The binder covers a patch on a terminase from Negativicutes, formed by the end of a helix, the loop that follows it and a second loop from later in the chain. The surface mixes exposed backbone, nonpolar side chains and charges of both signs. All structures and outcomes here are computed predictions, and none has been measured.

Target, possibly one domain of the protein: MANELTKEEKAQEVYAKQQEYVETLIADGTLPKIRMITRKQRKALDKANLNYLKLPITDKRNPFAVQEDCYDWILDTVYKEHDFSNLPNNVCLVFARMTFASTYQDELAEKN

Starting antibody Fv, with each chain numbered sequentially: VH: QVQLVQSGGGLVKPGGSLRLSCAASGFDFSIYQMSWIRQAPGKGLEWVSDISGDGSSTEYADFVKGRLTISRDNVKNSMYLHMNSLRVEDTAVYYCARGKYHLSVWGQGTLVTVSA VL: EIVMTQSPGTLSLSPGETATLSCRASQMISSDYLAWYQQRRGQAPRLLIYGADSRLTDTPDRFRGSGSGTDFILTISRLEPEDFAVYYCQYKEKKIITFGQGTKLEIK

Modelled complex:
Amino acid sequence: MANELTKEEKAQEVYAKQQEYVETLIADGTLPKIRMITRKQRKALDKANLNYLKLPITDKRNPFAVQEDCYDWILDTVYKEHDFSNLPNNVCLVFARMTFASTYQDELAEKN
Amino acid sequence: QVQLVQSGGGLVKPGGSLRLSCAASGFDFSIYQMSWIRQAPGKGLEWVSDISGDGSSTEYADFVKGRLTISRDNVKNSMYLHMNSLRVEDTAVYYCARGKYHLSVWGQGTLVTVSA
Amino acid sequence: EIVMTQSPGTLSLSPGETATLSCRASQMISSDYLAWYQQRRGQAPRLLIYGADSRLTDTPDRFRGSGSGTDFILTISRLEPEDFAVYYCQYKEKKIITFGQGTKLEIK
């Protein structure tokens, strides 16, 4: 029962700290609250083939590139009124990931 | 500790000029939008102006109409309100505040009195 | 533009009672951008609630925000002496910050 962290445990710890930082920016008014993706937006995301949990078998794109495109789509569409240009890119992607996770929580859990 | 400390203010005659200062400490000033809010004696809160973290975008309430100018110096961690052509109705306590969608930190306030 | 109207103008209560403060928007707004502030006599305003219902860490749990659309409520349970102050609601649309006119909560 060692105190040493595995690679995956270290990665989860980093993600948790990044989420905590983003939550601080929400609380101090720099970022809006996390939104759920609406039904209309979910259909648009699926139609654009950017929902990386639902890609068709014929899709040959790089899965990590699709994930980043999904997050960029979320920032541009779900938070259309917010200007992210003054924030570090990694902060913006974590914020988009939190938005995706809030909507697709059950689908993400089914992968285990 | 997160803090906004204000200075400036005082008594001026109508048509006069004044500069208010707001010094920030305890946080990364350059990423935060900043605001000026005023409160006339016995009255409620009234938004005056906003400035983006990098200073590239400013917004003003309609009553300002070029008389007040917001600015910031991210090297000195300070924000300013340059006030010109002051009127009696500009008499108020002026607050600086931090935040974009809501104002999480406030300065202590600075009184500006415009009187003949 | 959106007008935020608070009611009542003045609310007279005793310590231990529950205060209910209302904020009404002139049209439907997103609760994401609705905030509540407390201003004690002679002090700067202090943020209590953001996003209509989210408390800051240092906001006592007796303060509760609720509502959506046009009607928003701040409820203060088990009033303490320090809670007798003026309360403002605030909404941020794209470019403009708008405050309600305030509700004065005074001791009876």

The starting design is the first lead. Its heavy CDR3 runs along target Ala27 to Pro32 and reaches His82, while its light chain meets target Ile26, Ala27, Lys33, Arg35 and Glu81.

## Variant 1: heavy 101 and 102, light 33

For heavy Tyr101Phe, heavy His102Phe and light Tyr33Ile together, the predicted change in binding is a decrease. In the lead, these side chains hydrogen bond to the target: Tyr101 to His82, His102 to the backbone of Ala27 and Gly29, and Tyr33 to Arg35 and Glu81. None of the replacements can do so. The variant has no reliable pose, and the loss cannot be assigned to one swap.

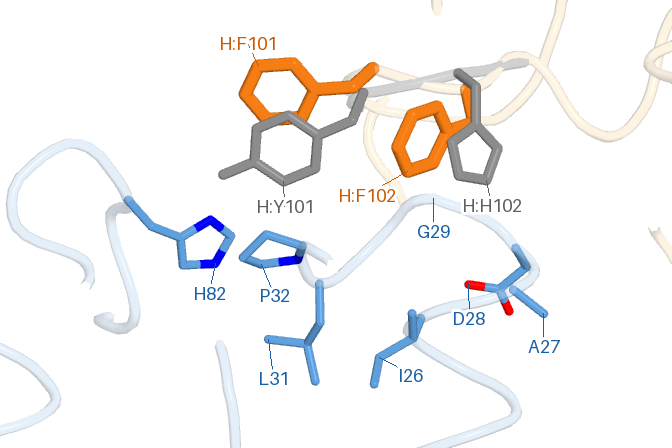
Heavy Tyr101Phe and His102Phe are overlaid on the lead's pose near target Ala27, Gly29 and His82, with old side chains gray, new ones orange and target residues blue. Here and below, any dashes link polar atoms that lie close in one sampled model; the text follows the consensus of the predictions, so the two can differ.

## Variant 2: heavy 101

Heavy Tyr101Phe alone gives a weaker predicted binder than the current lead. Tyr101, in CDR3, bonds backbone to backbone with target Gly29 and rests against Thr30, Leu31, Pro32 and His82. Phenylalanine lacks only the hydroxyl, so the hydrogen bond to His82 may matter in this lead, though the new pose is too uncertain to confirm it.

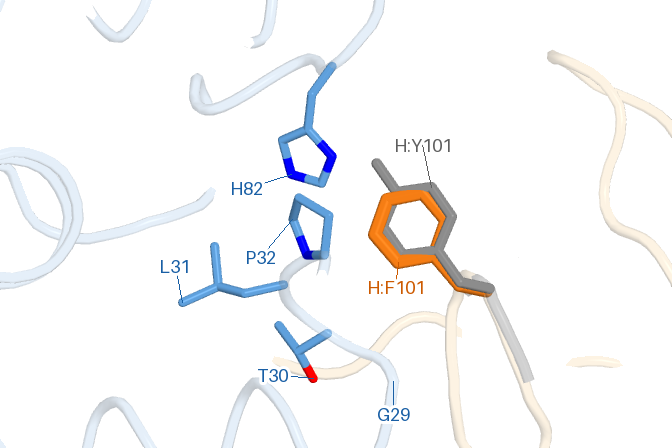
Heavy Tyr101Phe is shown with target Gly29 to Pro32 and His82.

## Variant 3: heavy 100 and 101, light 30

Given heavy Lys100His, heavy Tyr101Phe and light Ser30Thr, binding is expected to diminish. Lys100 pairs its backbone with target Gly29 and touches His82, while Ser30, in light CDR1, has no lasting contact. No clear pose emerges, and Tyr101Phe could account for the drop by itself.

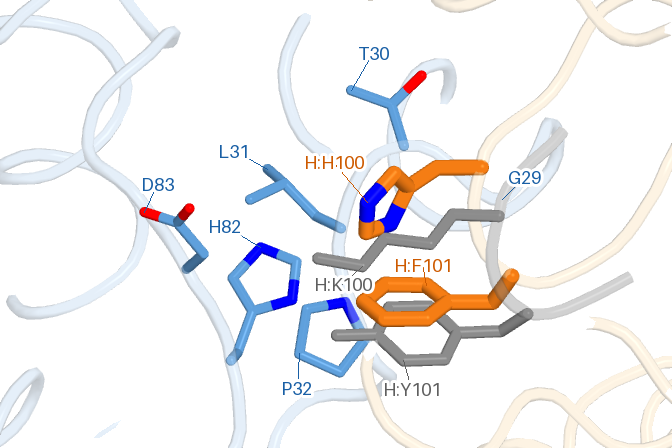
Heavy Tyr101Phe and Lys100His appear beside target Gly29, Pro32 and His82.

## Variant 4: heavy 100 and 102, light 33

Heavy Lys100His, heavy His102Phe and light Tyr33Ile likely make a looser binder. Tyr101 stays, but the side chains that bond to the target's helix end and to its Arg35 and Glu81 become nonpolar. With the placement uncertain, the effects cannot be separated.

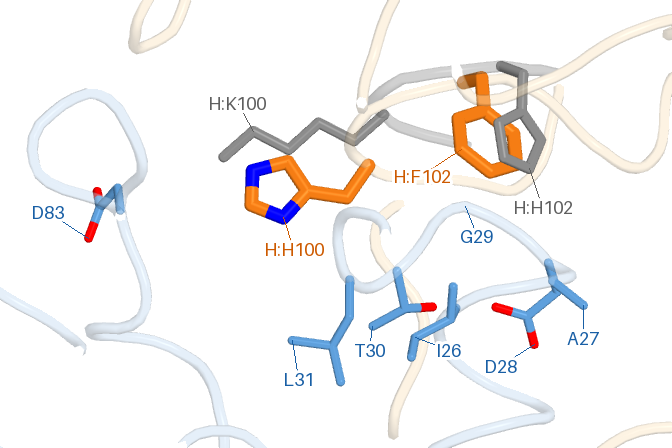
Heavy His102Phe and Lys100His are drawn with target Ala27 to Thr30 and Asp83.

## Variant 5: heavy 57

Heavy Ser57Gly leaves predicted binding essentially unaffected. This CDR2 position makes no steady contact with the target as either residue, and the lead keeps its serine.

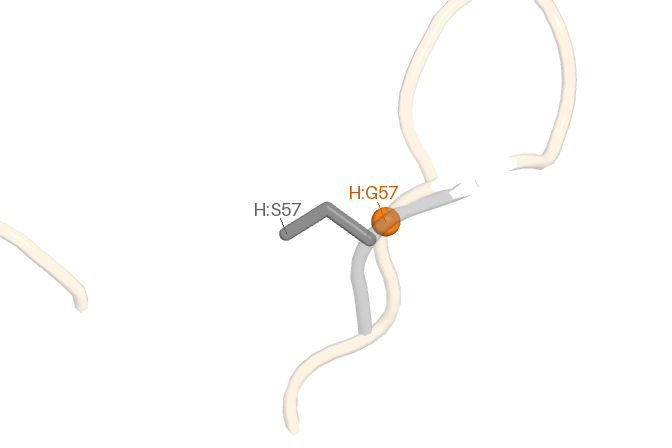
Heavy Ser57Gly has no target residue close enough to draw.

## Variant 6: heavy 102

For heavy His102Phe alone, the computed change in binding is a decrease. His102 lies against target Ala27 and Gly29 and hydrogen bonds to their backbone. Helix ends expose carbonyls that a histidine can satisfy and a phenyl ring cannot. That is a plausible cause, although the variant's pose is unresolved.

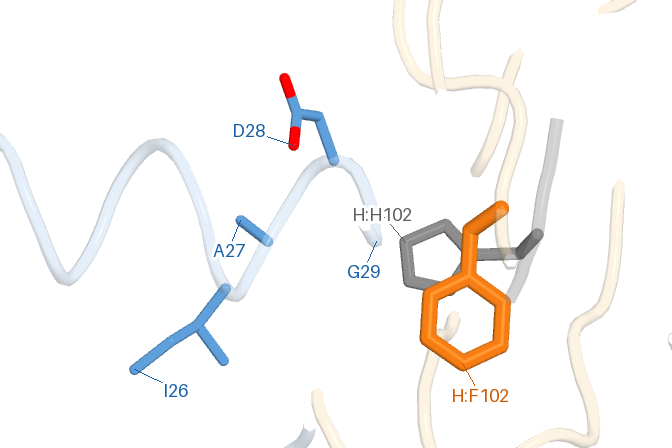
Heavy His102Phe is shown at target Ile26 to Gly29.

## Variant 7: heavy 100

Heavy Lys100His is predicted to be neither stronger nor weaker than the current lead. Histidine keeps the backbone bond to target Gly29 and leans on Thr30 instead of His82, while heavy Tyr101 loses touch with Thr30. The swap is probably tolerated because that bond does not involve the side chain. It is not carried forward.

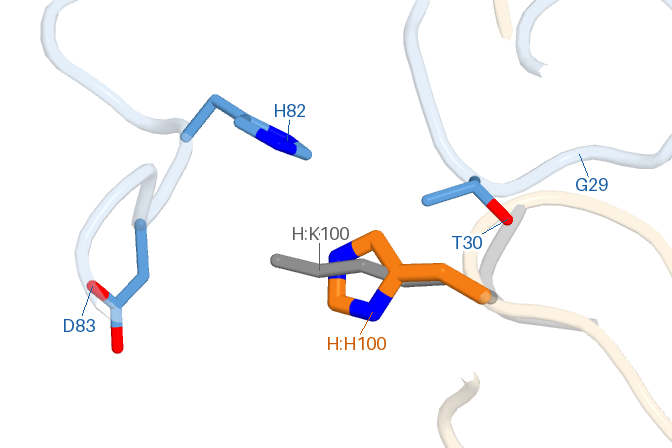
Heavy Lys100His appears with target Gly29, Thr30, His82 and Asp83.

## Variant 8: light 54

With light Ser54His, the model expects diminished binding. Ser54 hydrogen bonds to target Lys33, as does the backbone of light Gly51, and light Asp53 adds a salt bridge. A bulky ring may crowd this CDR2 pocket, but there is no dependable pose to check.

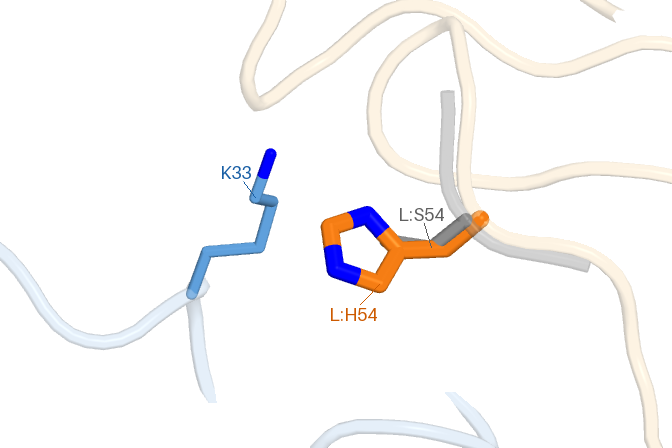
Light Ser54His is drawn beside target Lys33.

## Variant 9: heavy 57 and 101, light 30

Heavy Ser57Gly, heavy Tyr101Phe and light Ser30Thr together likely loosen binding. Neither serine holds the target in the lead, so the missing Tyr101 hydroxyl is again the suspect. The complex is not modelled with confidence.

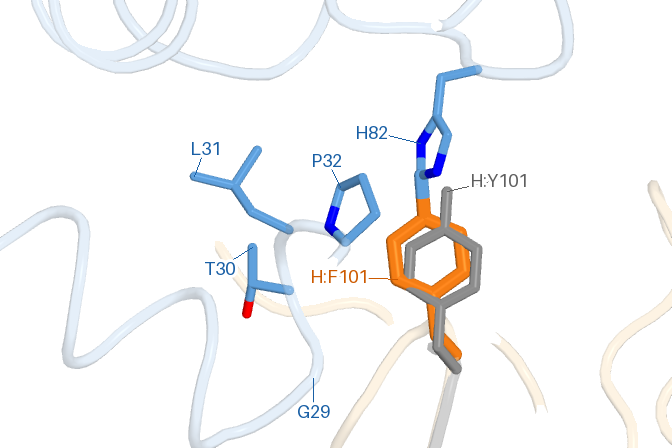
Heavy Tyr101Phe is shown among target Gly29, Leu31, Pro32 and His82.

## Variant 10: heavy 32 and 101, light 50

Predicted binding is diminished by heavy Tyr32Phe, heavy Tyr101Met and light Tyr50Trp. The first removes the hydroxyl from a CDR1 residue that bonds to target Asp28. The second puts a flexible chain in place of the ring against Pro32, and the third enlarges a framework residue lying on Ile26 and Ala27. Any could contribute, and the pose is unsettled.

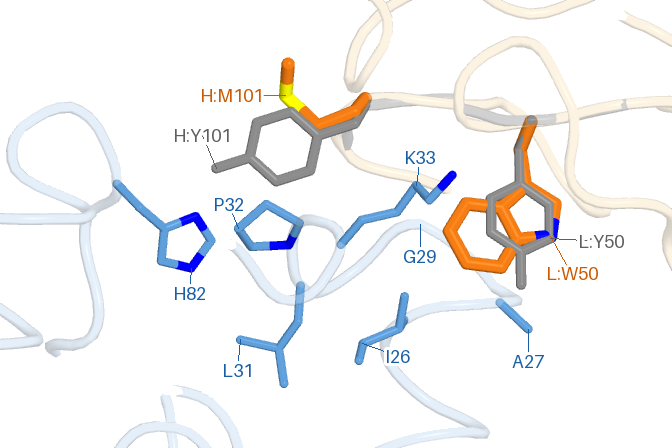
Heavy Tyr101Met and light Tyr50Trp are overlaid on the lead's pose near target Ile26, Ala27, Pro32 and His82.

## Variant 11: heavy 104

For heavy Ser104Lys, the prediction is essentially no change in binding. Ser104, in CDR3, hydrogen bonds to the backbone of target Asp28. Lysine trades that for a salt bridge to the same residue, and heavy Tyr32 loses its hold on Asp28. Gain and loss appear to cancel, so serine stays.

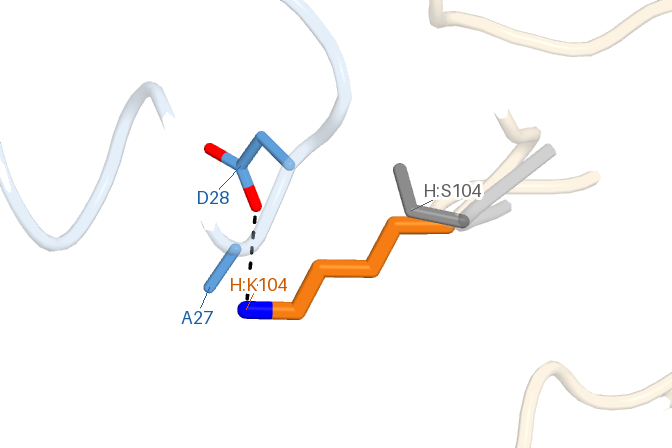
Heavy Ser104Lys appears with target Ala27 and Asp28.

## Variant 12: light 32

Light Asp32Thr yields a weaker predicted binder. Asp32, in CDR1, forms a salt bridge with target Arg35, which a neutral threonine cannot replace. The lost charge is the likely cause, though the new contacts are uncertain.

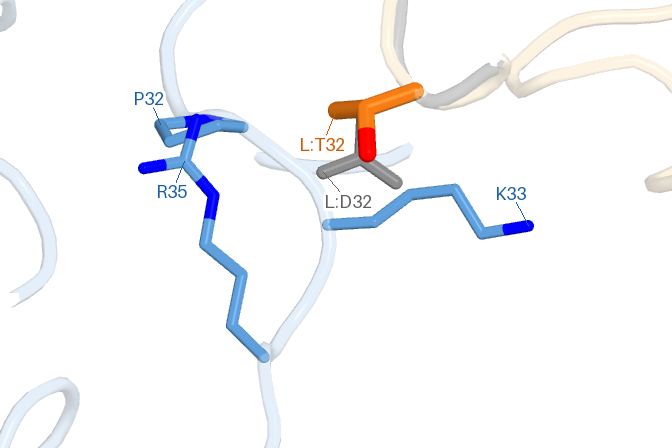
Light Asp32Thr is overlaid on the lead's pose by target Pro32, Lys33 and Arg35.

## Variant 13: heavy 57, light 30 and 33

Given heavy Ser57Gly, light Ser30Thr and light Tyr33Ile, the model expects greatly improved binding. Thr30 lies against target Arg35 and hydrogen bonds to it, where serine had no steady contact. Ile33 gives up the tyrosine's bonds to Arg35 and Glu81 and settles on Pro32 and His82. Gly57 remains out of contact.

The neighbors adjust too. Light Asp32 gains a backbone bond with target Lys33, and heavy Lys100 leaves His82 and bonds to the backbone of Asp83. Heavy Arg98 loses its salt bridge to Asp28, and heavy Tyr101 its hydrogen bond to His82. The smaller isoleucine may let light CDR1 sit closer while threonine covers Arg35, but the gain belongs to the combination. All three swaps enter the current lead.

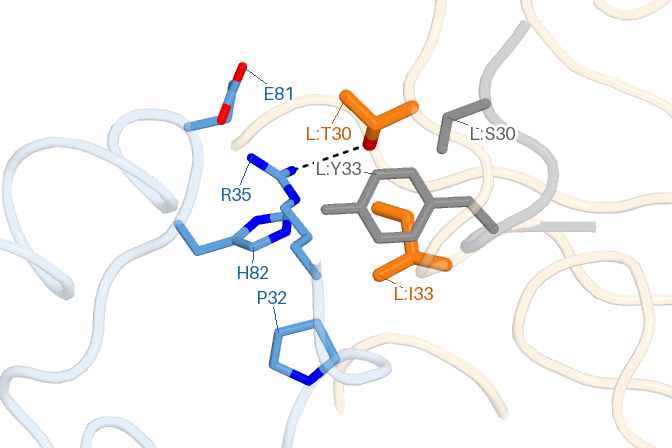
Light Tyr33Ile and Ser30Thr are shown with target Pro32, Arg35, Glu81 and His82.

## Variant 14: heavy 101

Heavy Tyr101Leu likely makes the binder much looser than the current lead. The tyrosine still spans target Thr30, Leu31, Pro32 and His82. A shorter, branched side chain probably cannot cover that surface as a flat ring does, and no trustworthy pose is found.

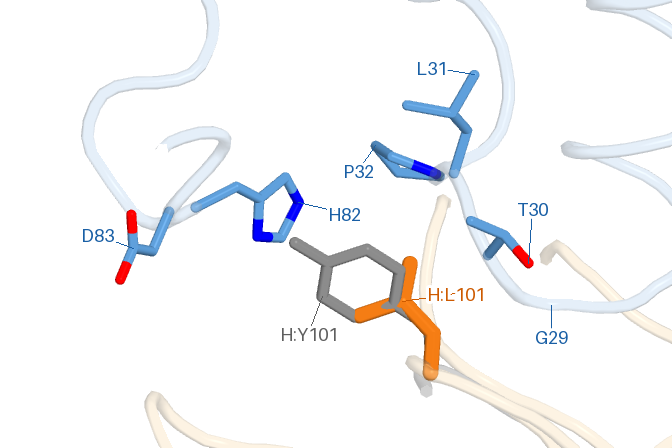
Heavy Tyr101Leu is overlaid on the lead's pose at target Gly29 to Pro32 and His82.

## Variant 15: heavy 31

Heavy Ile31Tyr sharply reduces predicted binding. Ile31, in CDR1, only grazes target Tyr21, and so slight a contact does not explain the loss. The larger ring may not fit, but the pose is too doubtful to tell.

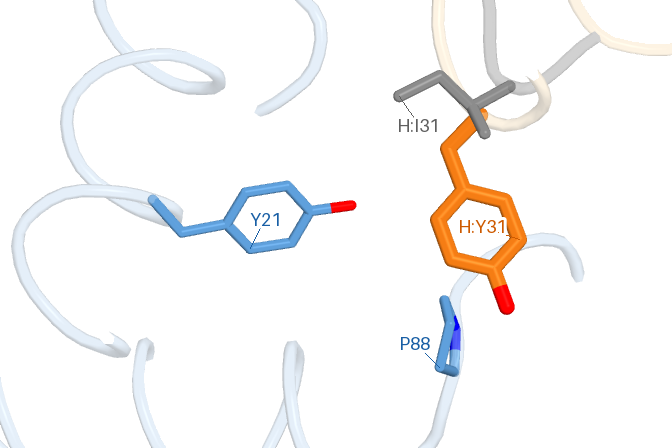
Heavy Ile31Tyr is drawn near target Tyr21 and Pro88.

## Variant 16: heavy 101

For heavy Tyr101Phe on the current lead, the predicted change in binding is an increase. Phenylalanine keeps the backbone bond to target Gly29 and the packing from Thr30 to Pro32 and on His82. Heavy Lys100 gains contact with Thr30 and Leu87, and heavy Ser52 with Asn86.

The same swap lowered predicted binding in variant 2, when Tyr101 was bonded to His82. With that bond already gone and light Ile33 on the same patch, a nonpolar ring plausibly fits better. This design also differs from variant 9 only by light Tyr33Ile, so that swap matters in this setting. Phe101 joins the current lead.

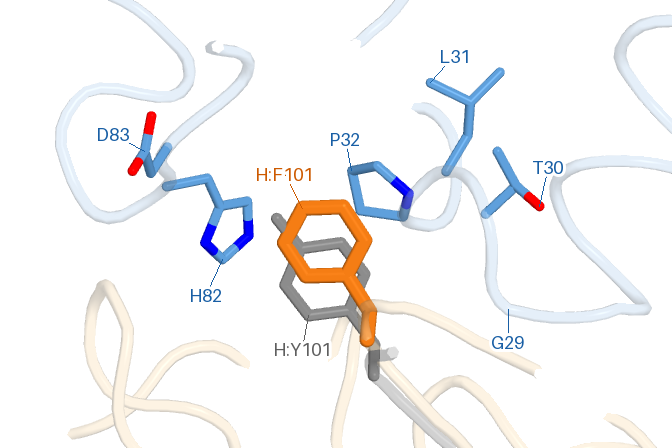
Heavy Tyr101Phe appears with target Gly29 to Pro32, His82 and Asp83.

## Variant 17: heavy 32

Heavy Tyr32Arg gives a far weaker predicted binder. Tyr32 rests on target Asp28 and hydrogen bonds to it. Arginine makes a salt bridge there, bonds to Thr24 and touches Leu25, but the pose shifts. Heavy Lys100 loses its bonds to the backbone of Gly29 and Asp83, pairing with Asp28 instead. Heavy Ser52 leaves Asn86, while heavy Ile31 reaches Pro88. The new contacts seem not to repay the displacement of CDR3, and the lead stands.

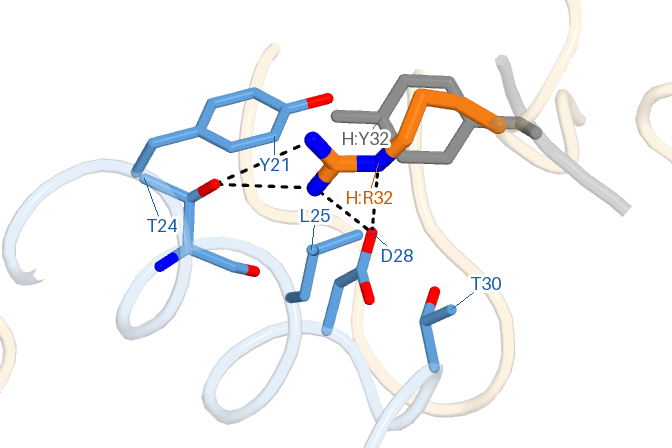
Heavy Tyr32Arg is shown with target Thr24, Leu25 and Asp28.

## The final design and its interface

The best design is variant 16, carrying heavy Ser57Gly and Tyr101Phe with light Ser30Thr and Tyr33Ile. It has a confidently modelled interface and is predicted to bind far better than the start.

Final sequence: VH: QVQLVQSGGGLVKPGGSLRLSCAASGFDFSIYQMSWIRQAPGKGLEWVSDISGDGSGTEYADFVKGRLTISRDNVKNSMYLHMNSLRVEDTAVYYCARGKFHLSVWGQGTLVTVSA VL: EIVMTQSPGTLSLSPGETATLSCRASQMITSDILAWYQQRRGQAPRLLIYGADSRLTDTPDRFRGSGSGTDFILTISRLEPEDFAVYYCQYKEKKIITFGQGTKLEIK

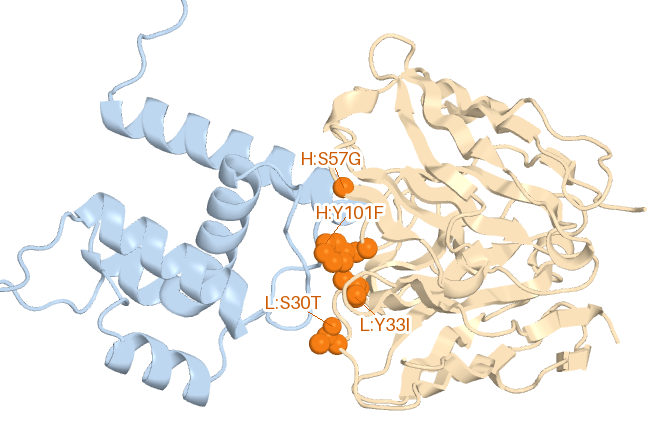
The whole final complex shows the target in pale blue, the binder in pale orange and the changed side chains as orange spheres.

The predictions favor a binder that grips the target's backbone from Ala27 to Gly29, using the main chain of heavy 100 and 101 and polar side chains at heavy 102 and 104. Target Pro32 and His82 suit an aromatic ring at heavy 101 and a compact nonpolar partner at light 33. Phenylalanine is preferred to tyrosine only once light Thr30 and Ile33 are in place.

Around that core, target Arg35 is best served by an acid at light 32 with threonine at light 30, Lys33 by light Asp53 and a small polar residue at light 54, and Asp28 by tyrosine at heavy 32. Adding salt bridges to Asp28 brings no predicted gain. The predictions argue against leucine at heavy 101, phenylalanine at heavy 102, bulky rings at heavy 31 or light 54, losing the charge at light 32, and new contacts that pull heavy CDR3 off Gly29.